Researcher: The target is a bacterial protein with a HicB-like antitoxin domain: MKRKKKIKKNIFNYTVIFEPAKEGGFIIHVPALPGCHTQGETLDEAYQMAQDAIYGYIKTLQQMRKEVPIEVGDSIVARIPVKI

The starting binder is a nanobody, numbered sequentially rather than by an antibody scheme: QVQLVESGGGLVQAGGSLRLSCAASGRTSSLNSMGWFRQAQGKEREFVATILLRYGRPYYTNSVKGRFTISRDDATNTVYLQMNSLKPEDTAIYYCAALLRRRHFVGYLPPIYSYWGQGTQVTVSS

In silico complex, binder last:
């Protein structure tokens, strides 16, 4: 049979900011994971790359026996107009 | 399958400049990014800068932002680190590192990187 675990998986949510790139596509920022960066040619690709990047980053931290940063509560990202 | 060779290290006075080079050879088409890490005496290896080879997009650690510039020359498969306004705390062995295309991200964590150079010493005197 499978070595598939039938237990609940832990799902962690990370805020991701998608920045349009001048060359096209999107640059991904993950505020809670310093240095976790990726890009994609489309928003859909960038979303998938972000999931992969976050997973790889977390796995690397675990291999290094370091604590995994976890976002506390739900973050809010807003664009605030400022008249200068 | 990829070999990285650093050069350009040395002794320099605080406020001075150095330019490091990292030449890549072998199956360089398999690389996603190349970058620089450094390790000071008795400390962990830390991220300095990386560049996405497809887009030429650079990333820097905060302490070097505005002072260091990473760039590349596709014709020679060489990545450069221009280090200006050097400080004594920049003293370290600087390592070139490269990340394979199968890894879809760049990162500051050393174990992400598949290939490493031998290192070049940078010493900044006060």
């Amino acid at each position: 049979m499978k070595r598939k675990k039938k237990i609940k998986k832990n799902i962690f949510n990370y805020t991701v900011i998608f920045e349009p790139a001048k060359e096209g596509g999107f640059i991904i920022h993950v505020p809670a994971l310093p240095g976790c960066h990726t890009q994609g040619e489309t928003l859909d690709e960038a979303y998938q790359m972000a999931q992969d990047a976050i997973y790889g980053y977390i796995k690397t931290l675990q291999q290094m026996r370091k604590e995994v940063p976890i976002e506390v509560g739900d973050s809010i990202v807003a664009r605030i107009p400022v008249k200068i | 399958q990829v070999q990285l060779v650093e050069s350009g290290g040395g002794l320099v006075q605080a406020g001075g400049s150095l330019r490091l080079s990292c030449a890549a050879s072998g199956r360089t088409s398999s690389l996603n990014s190349m970058g620089w890490f450094r390790q000071a005496q008795g400390k962990e290896r830390e991220f300095v800068a990386t560049i996405l080879l497809r887009y030429g997009r650079p990333y820097y650690t905060n302490s070097v932002k505005g002072r260091f510039t990473i760039s590349r020359d596709d014709a020679t498969n060489t990545v450069y680190l221009q280090m200006n306004s050097l400080k004594p705390e920049d003293t370290a062995i600087y390592y070139c590192a490269a990340l394979l295309r199968r890894r879809h991200f760049v990162g500051y964590l050393p174990p992400i990187y598949s290939y490493w150079g031998q290192g070049t010493q940078v010493t900044v005197s006060s």

Where do they meet?

Modeller: The binder's CDR2 loop lies against target strand residues Ile27, His37 and Gln39, and reaches Glu23 and Glu41. CDR3 hydrogen-bonds through its backbone to the target's His37 and Thr38, then covers a helical patch at Tyr57, Thr60, Leu61 and Met64. Every structure and effect here is a computed prediction, not a measurement.

Researcher: The first trial makes Y108F, L109A and I112L. Binder Tyr108 touches target Pro34, Gly35 and His37, Leu109 covers the helical patch, and Ile112 meets its Thr60. What happens to binding?

Modeller: It likely goes down, and no reliable pose emerges. Alanine may be too small for the patch, though the edits aren't separated. The starting design remains the template, meaning the best so far.

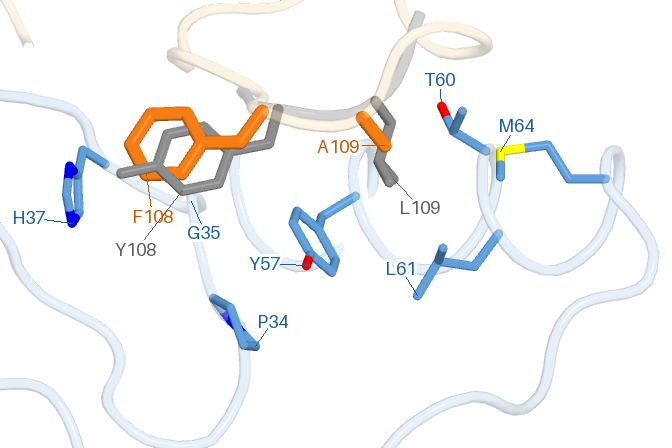
Y108F and L109A, with old side chains gray, new ones orange, and target residues including His37 and Tyr57 blue. Here and below, any dashes link polar atoms that lie close in one sampled model; the text counts only contacts that most of the models share.

Researcher: Binder His104 and Val106 make those backbone bonds and rest against target Met49 and His37, respectively. Do H104F and V106T weaken the interaction?

Modeller: No, it is predicted to be essentially unaffected. Phe104 still meets Met49, and although Thr106 loses the packing against His37, both backbone bonds survive, which may explain the tolerance. The template stays.

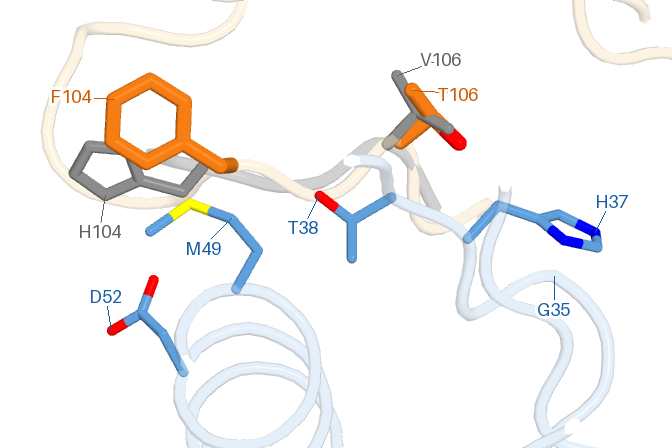
H104F and V106T near target His37, Thr38 and Met49.

Researcher: Binder Phe105 lies against target Ala53 and Gly56, and Pro111 against Thr60 and Met64. With F105L and P111L, would the binder hold more firmly?

Modeller: No, less firmly in the prediction, with no dependable pose. Losing a flat ring against small helix residues could matter, as could losing proline's rigidity.

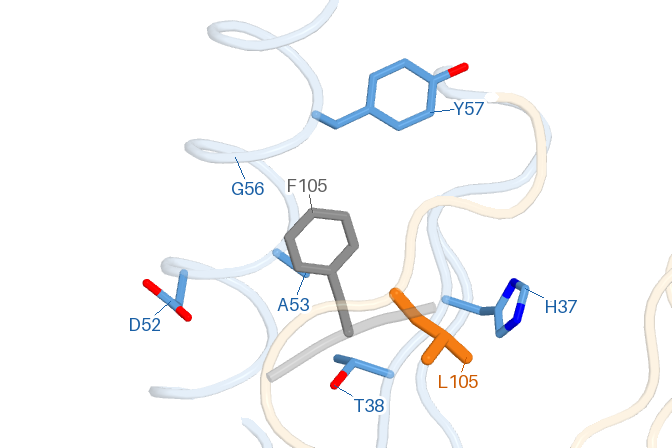
F105L near target Ala53 and Gly56.

Researcher: Next come R57E, F105S and V106S. Binder Arg57 pairs with target Glu23 and touches Ile27, while Phe105 and Val106 meet the target's helix and His37. Does this variant outperform the template?

Modeller: No, it is predicted to underperform, and its placement is uncertain. Glutamate may repel Glu23, and the serines offer little nonpolar surface.

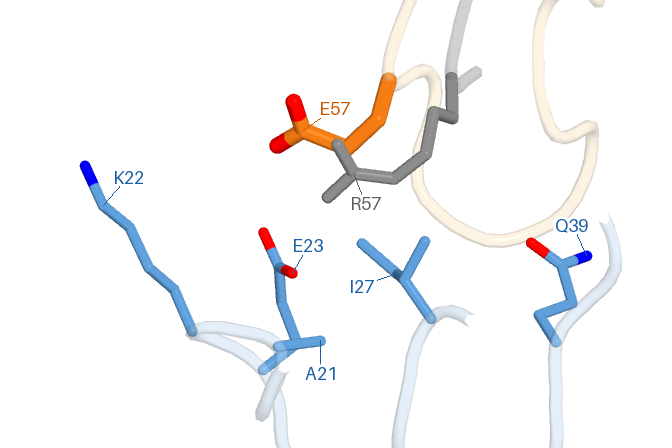
R57E near target Glu23 and Ile27.

Researcher: Binder Tyr55 touches target Glu23 and Gln39, His104 meets Thr38 and Met49, and Gly107 grazes Gly35. Y55G, H104Y and G107R: keep or toss?

Modeller: Toss; predicted binding worsens. Without a trustworthy pose, I can only suggest that removing Tyr55's ring costs packing, or that arginine crowds the target loop.

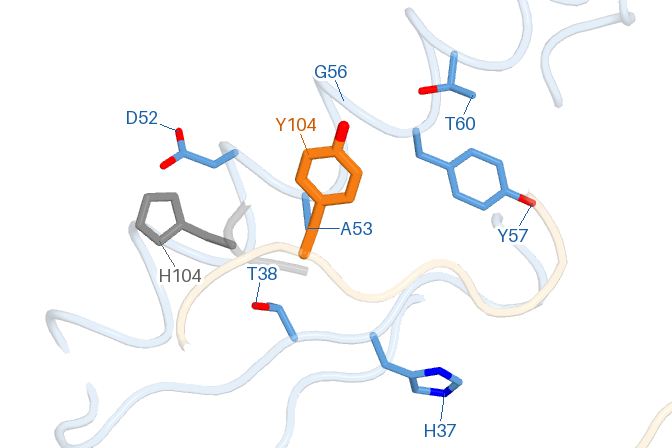
H104Y with target His37, Thr38 and Asp52.

Researcher: Binder Tyr59 and Tyr108 both lean on target His37, with Tyr108 also covering Pro34 and Gly35. What's the effect of Y59R and Y108V?

Modeller: Negative, as modelled. No convincing pose forms, perhaps because His37 loses both aromatic neighbours at once.

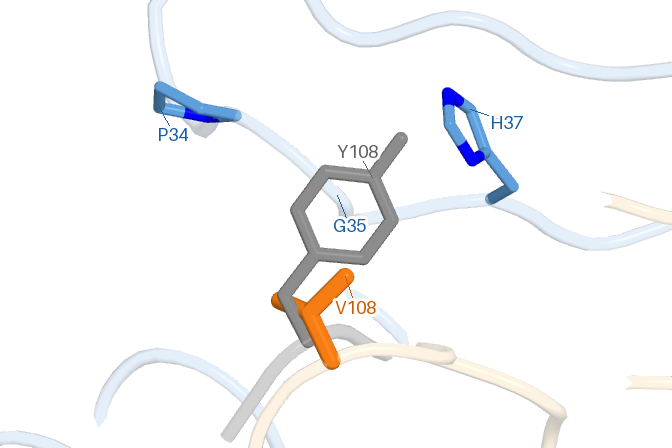
Y108V near target Pro34, Gly35 and His37.

Researcher: Binder Leu109 contacts target Tyr57, Thr60, Leu61 and Met64. What happens to binding with L109G alone?

Modeller: It likely goes down, and the binder has no settled position. Glycine offers no side chain to this largely hydrophobic patch and loosens the loop, suggesting that leucine is an anchor.

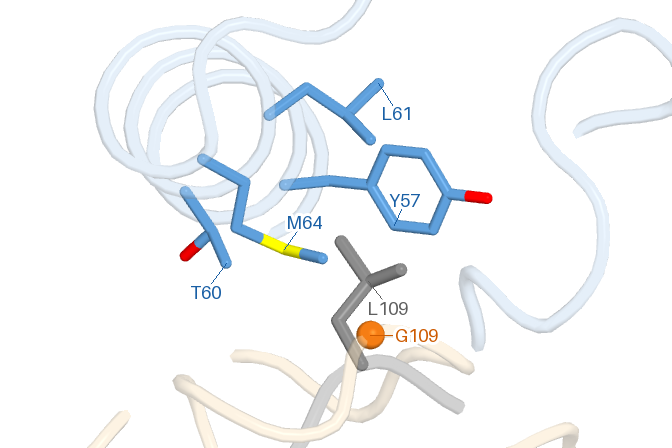
L109G near target Tyr57, Thr60, Leu61 and Met64.

Researcher: Still on the starting design, Leu52 touches target Gln39, Phe105 meets Ala53 and Gly56, and Gly107 brushes Gly35. Do L52W, F105Y and G107T weaken the interaction?

Modeller: No, the predicted interaction tightens, and this becomes the template. Trp52 spans target Thr38 and Gln39, Tyr105 rests on Asp52 and Ala53, and Thr107 hydrogen-bonds to Gly35's backbone. Broader strand coverage and the added bond could both help, but no edit can take sole credit.

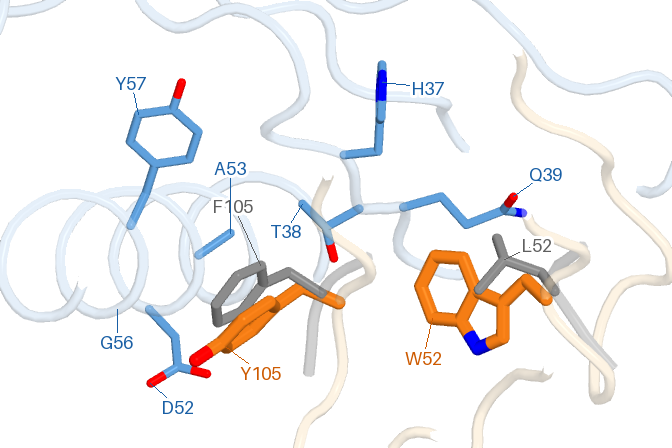
F105Y and L52W near target Thr38, Gln39, Asp52 and Ala53.

Researcher: The binder's Gly56 has no steady contact, while Tyr108 now touches target Pro34 and both packs against and hydrogen-bonds to Gly35 and His37. Would G56D and Y108F give a firmer hold?

Modeller: Yes, a firmer one is expected, so both carry forward. Phe108 keeps the Gly35 backbone bond and packs against Gly35 and His37, so the hydroxyl seems dispensable. Asp56 finds no steady partner, and the contacts don't explain the gain.

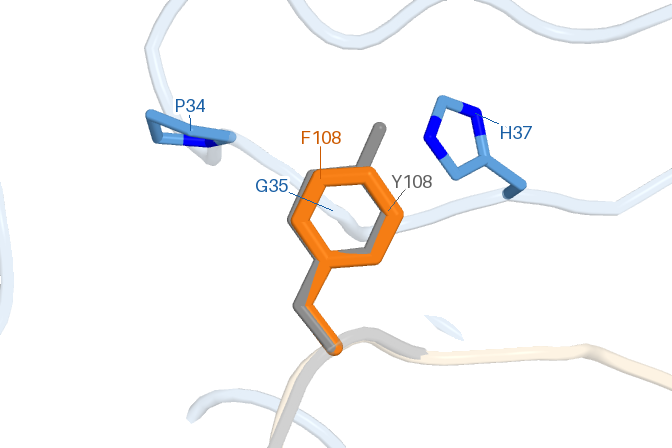
Y108F near target Pro34, Gly35 and His37.

Researcher: Binder His104 bonds to target Thr38 and Gln39's backbone, and touches Met49. Does H104R outperform the template?

Modeller: No, it is predicted to underperform and is set aside. Arginine keeps Thr38 and Met49 and forms a salt bridge with target Glu45, but drops the Gln39 bond. Binder Arg57 also loses its bond to Gln39, and Thr107 and Phe108 lose theirs to Gly35. Those losses may outweigh the new charge pair.

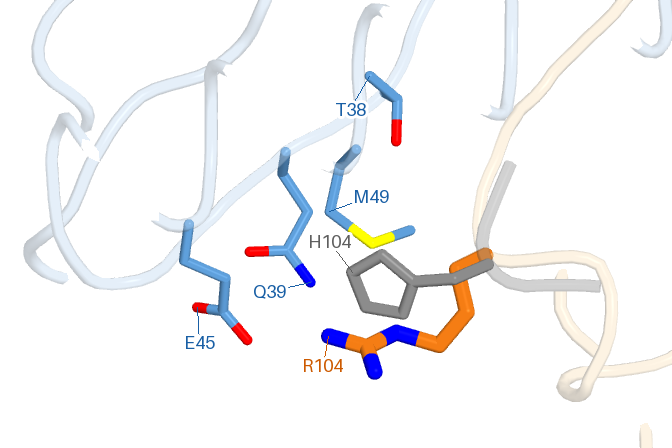
H104R near target Thr38, Gln39, Glu45 and Met49.

Researcher: Now H104R comes with L99I and I112L. Binder His104 has the same contacts, Leu99 has no steady ones, and Ile112 touches target Thr60. Keep or toss?

Modeller: Keep all three; computed binding improves. Arg104 again reaches Glu45, but now the Gly35 bonds survive. Leu112 still touches Thr60, and Ile99 has no steady partner. Binder Trp52 gains target Ile27 and His37, and Tyr55 gains Ala21, while Arg57 lets go of Glu23, Ile27 and Gln39. The companion edits may help the loop accommodate arginine.

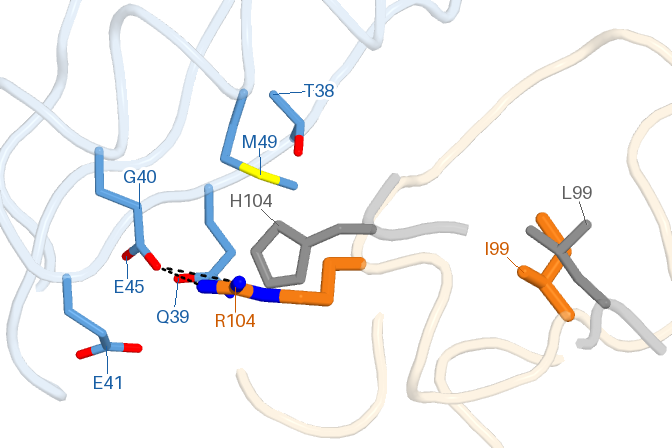
H104R and L99I with target Thr38, Glu45 and Met49.

Researcher: Binder Ser114 makes no lasting contact with the target. What's the effect of S114D?

Modeller: Positive, by prediction, so it joins the template. Asp114 makes no lasting contact either, and binder Tyr105 loses its packing against target Thr38. The contacts leave this gain unexplained.

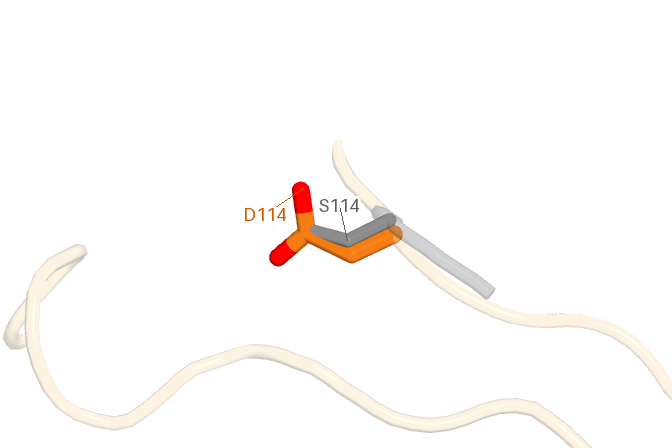
S114D, with no target residue close enough to draw.

Researcher: Binder Tyr55 now covers target Ala21, Glu23, Ile27 and Gln39, hydrogen-bonding to the last. Pro110 skims target Met64, and Leu112 meets Thr60. What happens with Y55S, P110A and L112I?

Modeller: Binding likely drops sharply. Ser55 hardly reaches Glu23 and Gln39, Ala110 has no steady contact, and Ile112 keeps Thr60. Binder Trp52 loses Ile27, and Arg57 loses a salt bridge it had formed with target Glu19. Despite some new packing elsewhere, the missing tyrosine ring is a plausible cause.

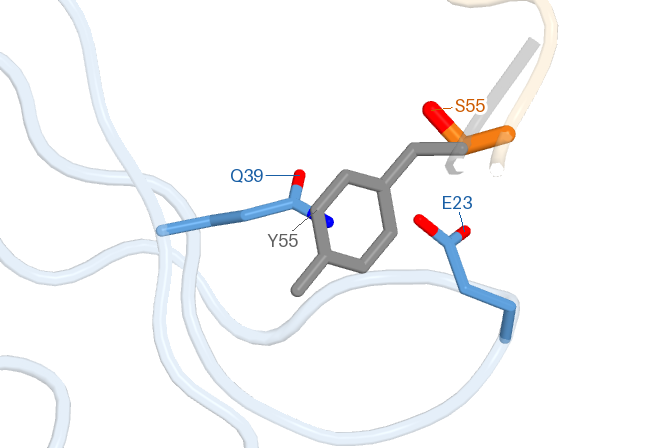
Y55S near target Glu23 and Gln39, with the old binder laid onto the new pose.

Researcher: Binder Tyr59 rests on target His37, while Tyr105 only brushes His37 and Thr38. Do Y59T and Y105H weaken the interaction?

Modeller: Yes, greatly, in the prediction. His105 hydrogen-bonds to target Asp52 and touches Ala53, but Thr59 loses His37 and binder Thr107 loses its Gly35 bond. The new contacts probably cannot make up for loosening that stretch of the target.

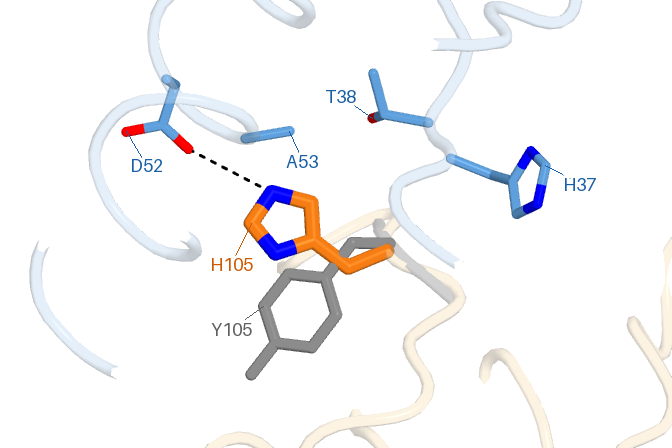
Y105H near target His37, Thr38, Asp52 and Ala53.

Researcher: Binder Arg54 pairs with target Glu41, Tyr105 grazes His37 and Thr38, and Phe108 covers Pro34 and bonds to Gly35. Would R54S, Y105F and F108L hold more firmly?

Modeller: No, far less firmly, as modelled. Ser54 loses the salt bridge and just skims target Glu23. Phe105 meets Thr38 and Leu108 still covers Pro34 and Gly35, but both bonds to Gly35 disappear. Either set of polar losses could contribute.

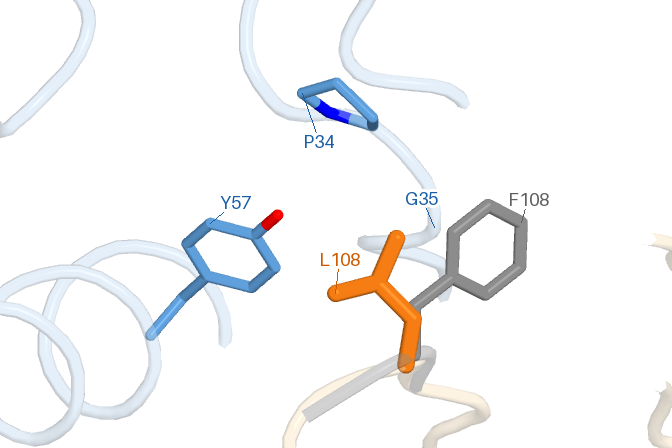
F108L near target Pro34, Gly35 and Tyr57.

Researcher: Binder Arg57 pairs with target Glu19, Tyr59 touches His37, and Pro111 meets Thr60 and Met64. Does the variant with R57K, Y59S and P111W outperform the template?

Modeller: No, it is predicted to underperform badly, with no credible pose. Tryptophan may be too bulky against the helix, and serine probably cannot cover His37.

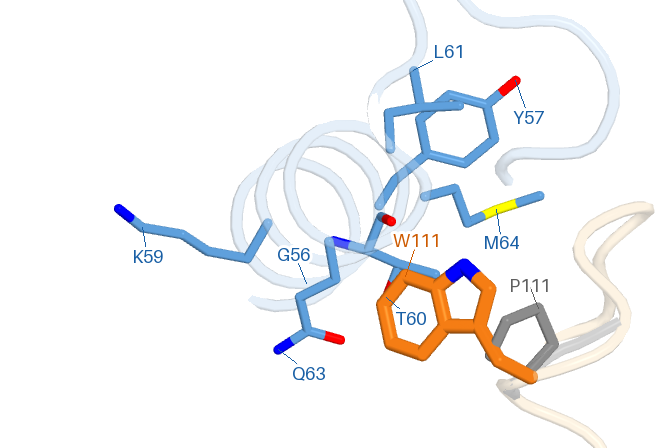
P111W near target Thr60 and Met64, with the variant laid onto the earlier design's pose.

Researcher: Which design comes out best?

Modeller: The template carrying L52W, G56D, L99I, H104R, F105Y, G107T, Y108F, I112L and S114D. Its predicted binding is far better than the start's, and its interface is confidently modelled: QVQLVESGGGLVQAGGSLRLSCAASGRTSSLNSMGWFRQAQGKEREFVATIWLRYDRPYYTNSVKGRFTISRDDATNTVYLQMNSLKPEDTAIYYCAAILRRRRYVTFLPPLYDYWGQGTQVTVSS

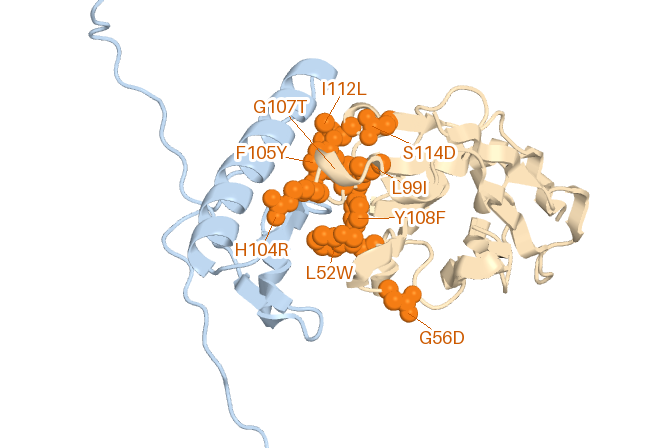
The final complex, with the target pale blue, the binder pale orange, and side chains that differ from the start as orange spheres.

Researcher: What does this target want from a binder?

Modeller: The predictions favor aromatic binder residues over the target's strands: Trp52 and Tyr55 around Ile27 and Gln39, and Tyr59 on His37. Binder arginines 54, 57 and 104 pair with target Glu41, Glu19 and Glu45, although Arg104 is favored only alongside other edits. Framework Glu44 pairs with target Lys66.

In CDR3, they favor backbone bonds from positions 104 and 106 to target Thr38 and His37, with Thr107 and Phe108 holding Gly35. Nonpolar Leu109, Pro111 and Leu112 cover the target's helical patch, and Asp114 helps for no evident reason.

They argue against stripping Leu109's side chain and, less certainly because those edits come in groups, against shrinking Tyr55 or Tyr59 or enlarging Pro111. They also disfavor gaining a new polar contact at the cost of the hydrogen bonds to the target's Gly35.